A tyrosine on a loop of the terminal protein from Brachybacterium marks the site considered here, with two arginines on a strand beside it and a hydrophobic patch nearby. The binder is a 64-residue minibinder that meets this surface with two helices. All structures and binding outcomes here come from computation, not experiment.

Target sequence: MPNLSIFQGLTGRQGSPTGGSVRDMIIGAFGTTKRGGPNTRAAAESLGVSQRSVQRWIAGEDRKQRNAPRSDHLSNLRVKARQAVSTKKGRKASLDQSRQRFAGRKSTKLTTHGLQGPEGGGKGYSRVRTVSIELSGGDVDAMFDAYERGGDSAVTDWLQQHHSANYVPGWTFENIDHIKLD

Starting binder: SERESRGQTIATKLDKDFLLALIAAEEEVAAQGGDPELQRLLREIYDAFDAFMTRLEARIEALQ

Predicted starting complex, target first:
């Protein structure tokens, strides 16, 4: 199962690509507009339907009315939303806005919450904790590259190696339940 | 909030500094021969600090 916290933290997409409402799947699969609403234009183009139809699906869902998508469009949406986390191409597309947002910054603050800490043979110091560190622009790109290449496991390995080298030796992540980039 | 963010930065710094000091103390105890009583004391100190930090992070999260 994909880690929704990693996806949302890295991509900035506050949707659910692995299920939930039509609104959540569209945000997960296609992101948001500059105003923060679901990117209905991109969804319409990808699904081969009118933007108005996508807008009606969301409006009907909000009002509990019968503007639900046909089963073939819903099935296609679910496939595309899942691809946003499950394929290299999908993860690459999901990271586009974050790469643009953080491009050219000398420093980006990474905050992680979860079961983490230095490992010391069965006597490690892991606990549920929050850690905030500064990443260089090169570090942010490398972190995004790891997620694009290998998803949750690859970016978790990158985070462990980076914290071990730059924070406290022997750092491990047993669980990540929140990521924030600022 | 900005106050919450500043609090988290301080908490991270305290946590990092303590973990590094604890690791150094463990290495010193090992270099002296690995006295089990000193190892147990260091674990007790860590457990007390863990409880403190958990409480501190909760107080910081409540800041607005």
């Amino acid at each position: 199962m994909p880690n929704l916290s990693i996806f949302q933290g890295l991509t900035g997409r506050q949707g659910s690509p692995t299920g939930g409402s039509v609104r959540d799947m569209i945000i997960g699969a296609f992101g948001t507009t500059k105003r923060g609403g679901p990117n209905t234009r991109a969804a319409a183009e990808s699904l081969g339907v009118s933007q108005r139809s996508v807008q009606r699906w969301i409006a009907g869902e909000d009002r509990k009315q019968r503007n639900a998508p046909r089963s073939d469009h819903l099935s296609n949406l679910r496939v595309k939303a899942r691809q946003a986390v499950s394929t290299k191409k999908g993860r690459k597309a999901s990271l586009d806005q974050s790469r643009q947002r953080f491009a050219g910054r000398k420093s980006t603050k990474l905050t992680t919450h979860g079961l983490q800490g230095p490992e010391g043979g069965g006597k490690g110091y892991s606990r549920v904790r929050t850690v905030s560190i500064e990443l260089s622009g090169g570090d942010v790109d490398a972190m995004f590259d790891a997620y694009e290449r290998g998803g949750d496991s690859a970016v978790t390995d990158w985070l462990q190696q980076h914290h071990s080298a730059n924070y406290v030796p022997g750092w491990t992540f047993e669980n990540i339940d929140h990521i924030k980039l600022d | 909030s900005e106050r919450e963010s500043r609090g988290q930065t301080i908490a991270t710094k305290l946590d990092k500094d303590f973990l590094l000091a604890l690791i150094a103390a463990e290495e010193e105890v090992a270099a002296q021969g690995g006295d089990p009583e000193l190892q147990r004391l260091l674990r007790e100190i860590y457990d007390a600090f863990d409880a403190f930090m958990t409480r501190l992070e909760a107080r910081i999260e409540a800041l607005q």

At the start, binder L19, L22, E26, R43 and Y46 surround that tyrosine, target Y125, while binder D15, D50 and E57 face target R127 and R129. Residues numbered above 100 are always the target's, and edits are always the binder's. Each round is compared with the parent, the best design so far, which changes only where stated.

Q: What do L22→F in helix 1 and R43→E in helix 2 do together?

A: Predicted affinity decreases. F22 still rests against target Y125, but E43 trades arginine's contact with that ring and its hydrogen bond to the G124 backbone for a salt bridge with K123. Binder L19 also leaves Y125. Looser enclosure of the tyrosine may contribute, though neither edit can be singled out.

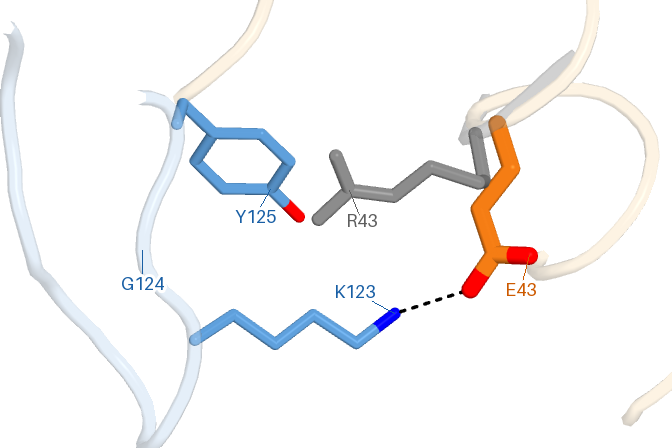
R43→E beside target K123, G124 and Y125, with the old side chain gray, the new one orange and target residues blue. The close-ups each come from a single predicted structure, whose polar contacts are dashed; the discussion ignores those that don't recur across predictions.

Q: How does R43→Y fare alone?

A: It is computed to be strongly unfavorable. Y43 lies against target K123, giving up both G124 and Y125. A rigid ring probably cannot reproduce arginine's flexible reach toward the loop backbone.

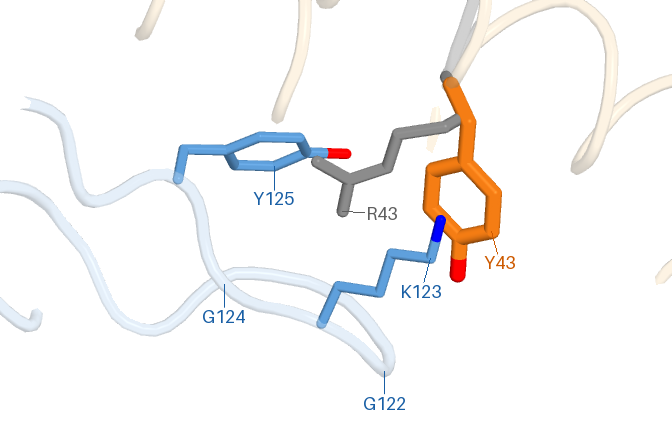
R43→Y with target G122, K123, G124 and Y125.

Q: What follows from K16→R in helix 1?

A: Predicted affinity is essentially unchanged. Arginine keeps the charge and the packing against target Y167, adds a hydrogen bond to its backbone, and touches V168, as binder L19 now does. These extra contacts bring no evident benefit.

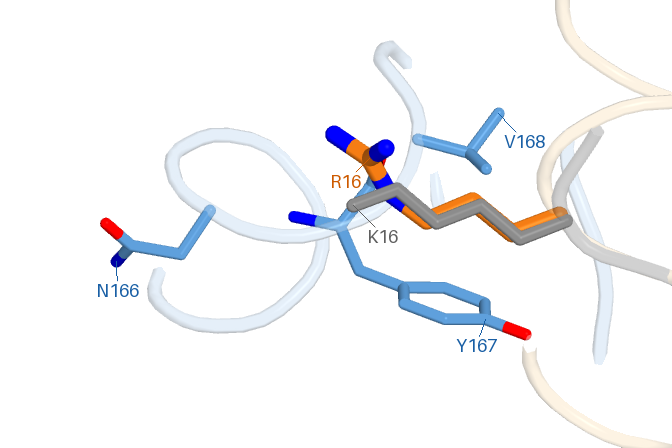
K16→R with target N166, Y167 and V168.

Q: What happens with S5→D and K16→W in helix 1, plus E57→Q in helix 2?

A: Predicted affinity is far lower, and no reliable bound arrangement emerges. In the parent, S5 hydrogen-bonds to target K109, K16 lies against Y167, and E57 pairs with R127. With all three changed, the cause is unclear.

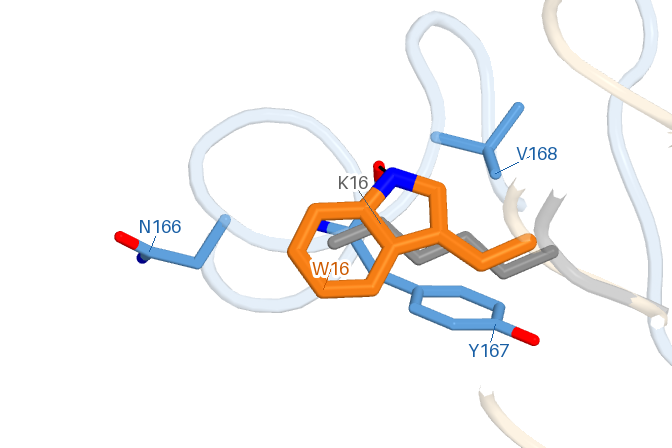
K16→W with target N166, Y167 and V168.

Q: How do D15→S, L19→V and D50→H fare?

A: The combination is computed to be highly unfavorable, leaving the binder's placement uncertain. It removes two acids that pair with target R127 and shortens a leucine that touches P118, Y125 and W171. Lost charge pairing, lost packing or both could be responsible.

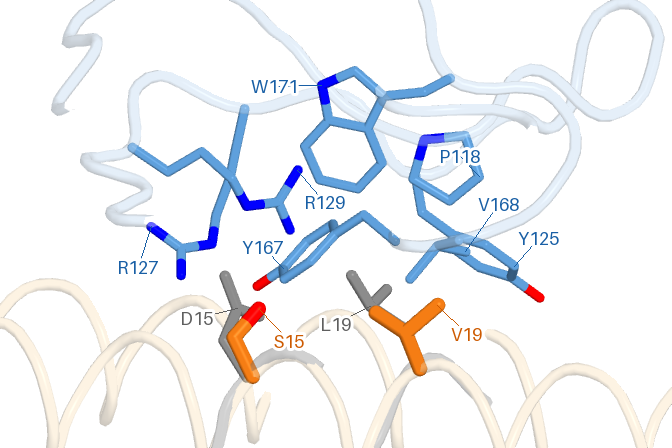
L19→V and D15→S, overlaid on the parent's pose, with target P118, Y125, R127, R129 and W171.

Q: What does L22→D do?

A: Predicted affinity decreases sharply, and the complex cannot be modelled with confidence. The parent's leucine covers part of target Y125, and a short, charged aspartate is probably a poor partner for that ring.

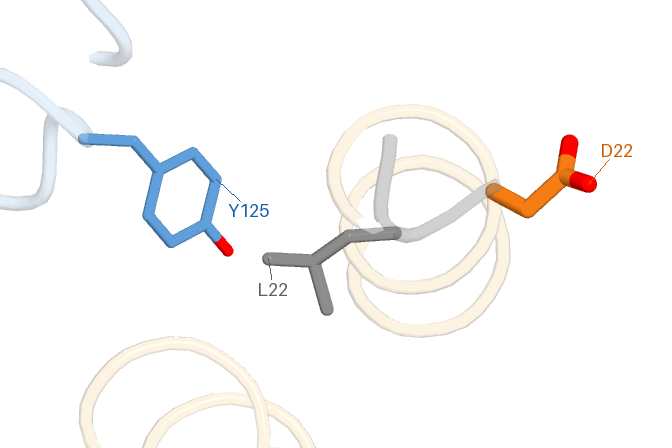
L22→D, overlaid on the parent's pose, with target Y125.

Q: And L19→R?

A: Predicted affinity is much lower, with no dependable pose. Leucine sits among the rings of target P118, Y125 and W171. Arginine would likely bury a charge there, near the already positive R127 and R129.

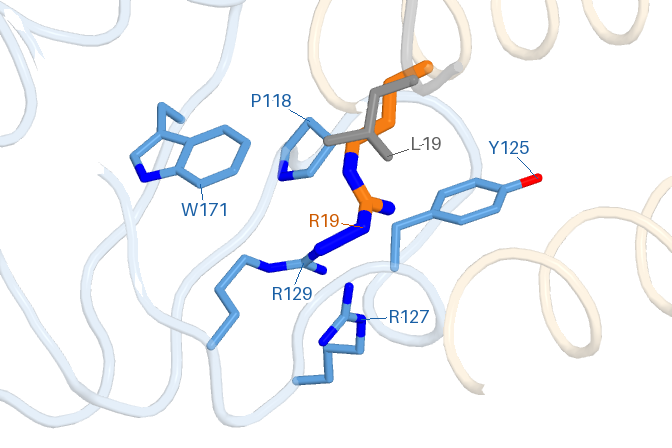
L19→R with target P118, Y125, R127, R129 and W171.

Q: What comes of T12→S, D15→E and I23→M, all in helix 1?

A: Predicted affinity increases, and this design becomes the parent. S12 keeps the hydrogen bonds to target S132 and Y167. The longer E15 retains both arginine salt bridges and also lies along R129, while M23 reaches beyond P118 to Y125 and V168. Binder K16 and L19 gain contacts with N166 and V168, respectively. Fuller packing may explain the gain, but the credit cannot be divided.

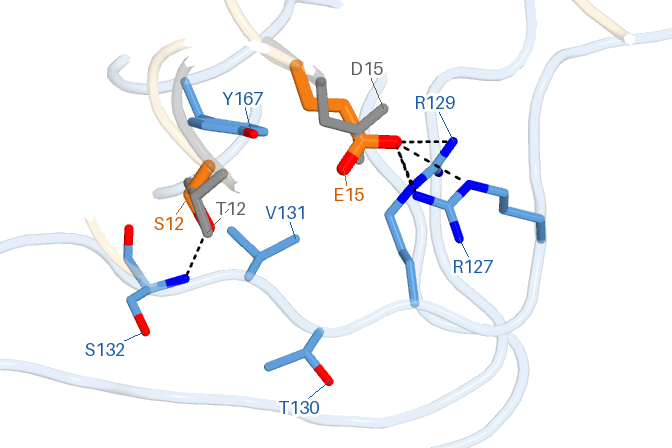
T12→S and D15→E with target R127, R129, S132 and Y167.

Q: What do S12→Y and M53→Y do, one on each helix?

A: Predicted affinity holds about level. Y12 exchanges serine's hydrogen bonds for packing against target T130, and binder S5 and Q8 lose hydrogen bonds too. Meanwhile Y53 settles against R127 and binder T54 bonds to it, perhaps offsetting those losses.

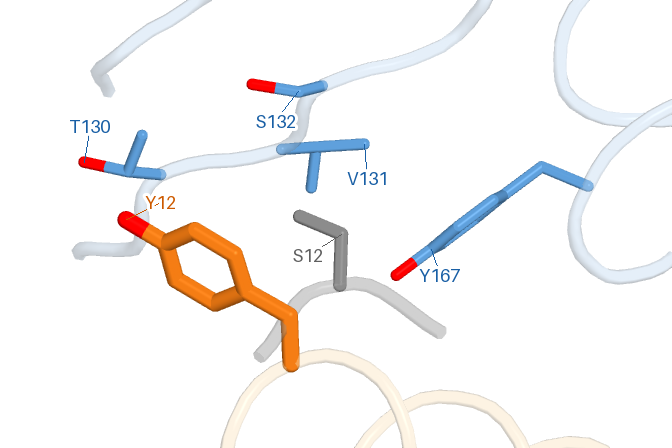
S12→Y with target T130, V131, S132 and Y167.

Q: How does the binder respond to S5→Y, R43→M and E57→N?

A: Predicted affinity decreases greatly. Y5 keeps a backbone hydrogen bond to target K109 but loses serine's other one. M43 touches Y125 without bonding to G124, and N57 lets go of R127. New contacts elsewhere, including a salt bridge from binder D47 to R127, apparently fail to compensate.

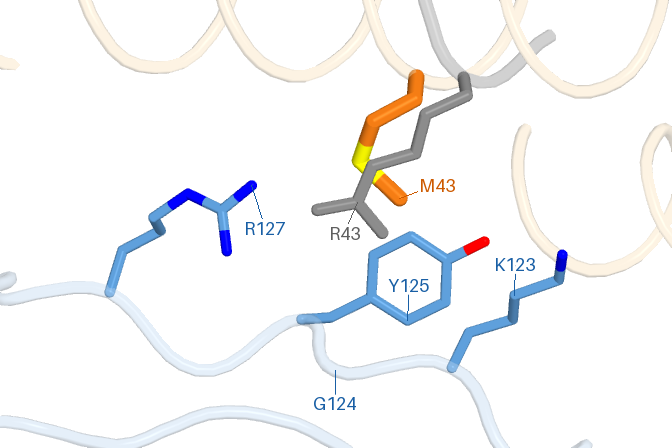
R43→M with target K123, G124, Y125 and R127.

Q: What about R43→D, D50→G and L56→M, all in helix 2?

A: The set is computed to be roughly neutral. D43 leaves target G124 and Y125 to pair with K123, G50 loses the R127 salt bridge, and position 56 stays off the interface. Arginine at 43 is thus replaceable in this combination, possibly because another edit offsets its loss.

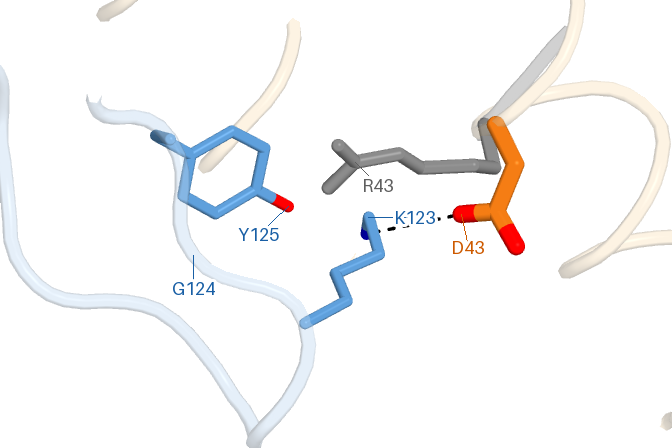
R43→D with target K123, G124 and Y125.

Q: What is the effect of L19→A?

A: Predicted affinity is far lower. Alanine still touches target V168 but falls short of Y125 and W171, and binder L22 and E26 lose their hold on Y125 as well. The patch seems to need leucine's bulk along with its nonpolar character.

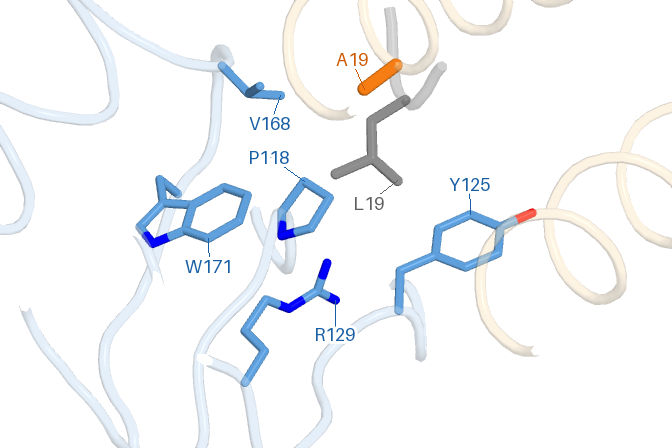
L19→A with target P118, Y125, R129, V168 and W171.

Q: How do R6→W in helix 1 and M53→E in helix 2 fare?

A: The pair is computed to be very unfavorable. Position 6 only grazes target K109 before and after, and E53 loses methionine's faint contact with R127 without forming a salt bridge. These small shifts do not explain so large a drop.

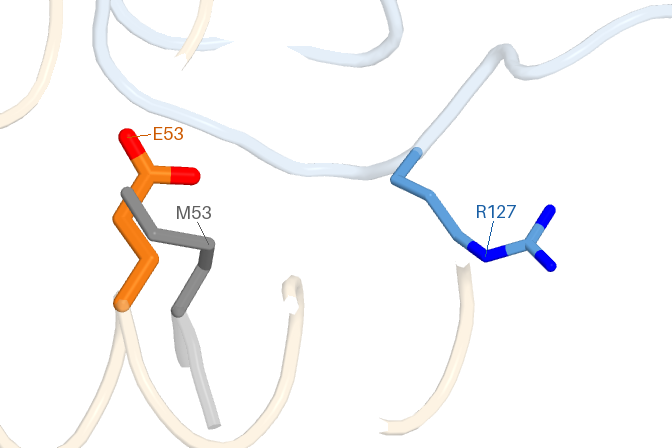
M53→E with target R127.

Q: What does E57→Q do on its own?

A: Predicted affinity hardly moves. Glutamine gives up the salt bridge with target R127 and merely brushes T130, suggesting that this charge pair contributes little.

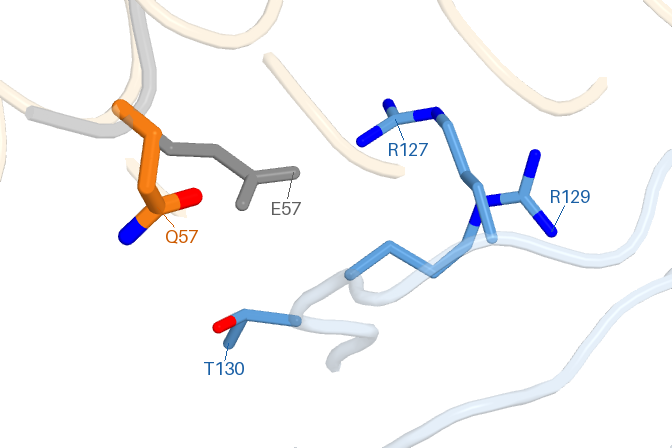
E57→Q with target R127, R129 and T130.

Q: What happens with E26→Y in helix 1?

A: Predicted affinity decreases. The hydrogen bond to target Y125 gives way to packing against G121, and binder E15 and E57 lose their salt bridges to R127, although D47 gains one. The bulky ring may unsettle the fit around the loop.

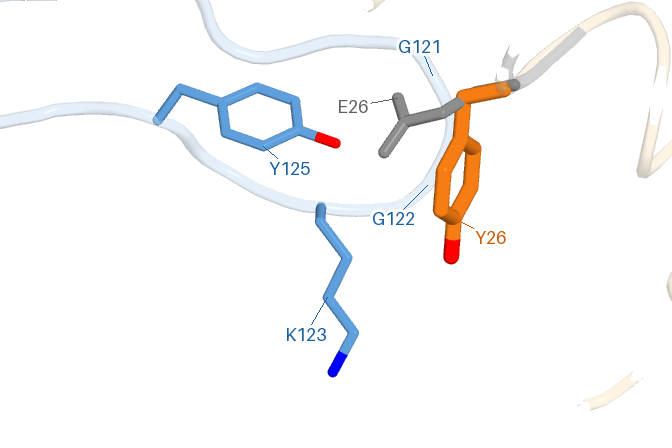
E26→Y with target G121, G122, K123 and Y125.

Q: What follows from Q8→Y and K16→Q in helix 1?

A: Predicted affinity is higher, and both edits pass into the new parent. Y8 rests against target T130 without glutamine's hydrogen bond. Q16 leaves N166 and V168 but hydrogen-bonds with Y167, which binder S12 now also packs against. A neutral amide may suit this stretch of backbone, though Y8 could equally be responsible.

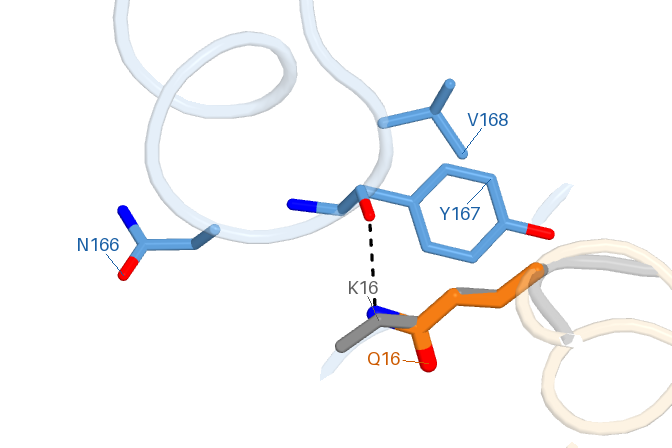
K16→Q with target N166, Y167 and V168.

Q: How does D50→A in helix 2 fare?

A: It is computed to be favorable and joins the parent. Alanine gives up the salt bridge and scarcely reaches target R127, while binder L19 regains Y125. The contacts offer no clear explanation. Alanine favors helices more than aspartate or glycine does, and the salt bridge may not have repaid the cost of stripping water from the acid.

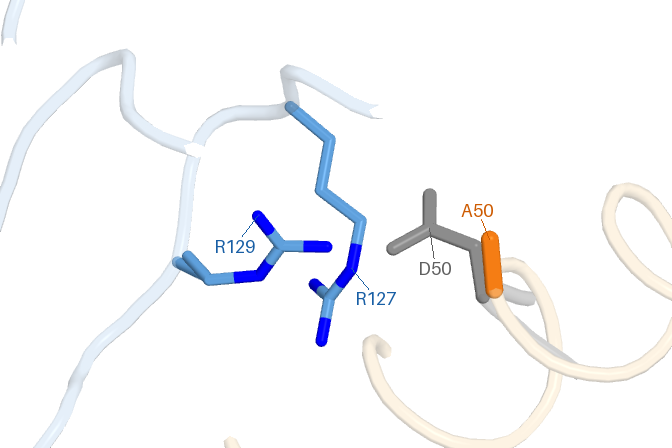
D50→A with target R127 and R129.

Q: What does E15→L in helix 1 do?

A: Predicted affinity decreases steeply, and the binder has no trustworthy placement. Leucine cannot replace glutamate's salt bridges with target R127 and R129, which suggests that this position needs a negative charge.

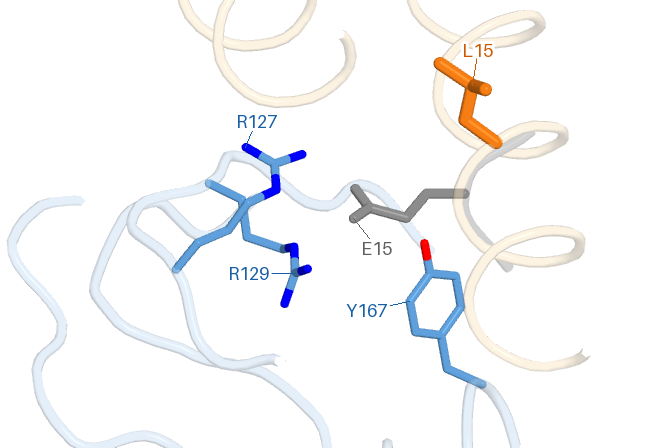
E15→L, overlaid on the parent's pose, with target R127, R129 and Y167.

The best design overall carries Q8→Y, T12→S, D15→E, K16→Q, I23→M and D50→A, and its predicted affinity is far higher than the starting binder's.

Final binder: SERESRGYTIASKLEQDFLLALMAAEEEVAAQGGDPELQRLLREIYDAFAAFMTRLEARIEALQ

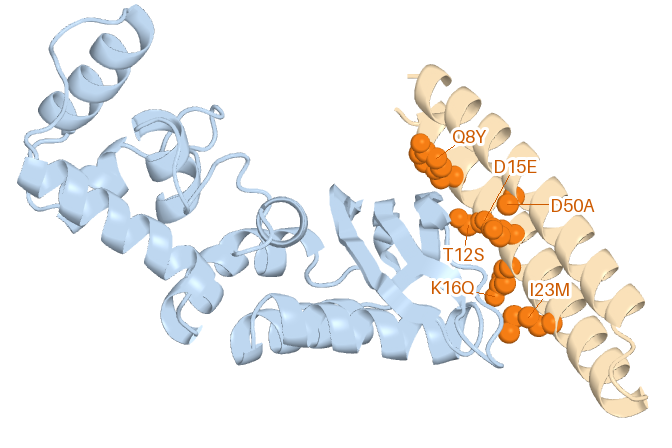
The final complex, with the target pale blue, the binder pale orange and side chains that differ from the start as orange spheres.

The predictions favor a binder that encloses target Y125 and fills the patch formed by P118, V168 and W171. Binder L19 and L22 supply the nonpolar bulk, supported by L20 and M23, while E26, R43 and Y46 hydrogen-bond to the tyrosine or its loop. An acid at binder position 15 is favored opposite target R127 and R129. Other salt bridges appear dispensable, since position 57 tolerates glutamine and position 50 does better with alanine. Binder S12 and Q16 offer polar groups to target Y167, and Y8 covers T130, although each arrives alongside other edits.

The predictions argue against charge at binder positions 19 and 22, a small side chain at 19, leucine at 15, and tyrosine at 26 or 43.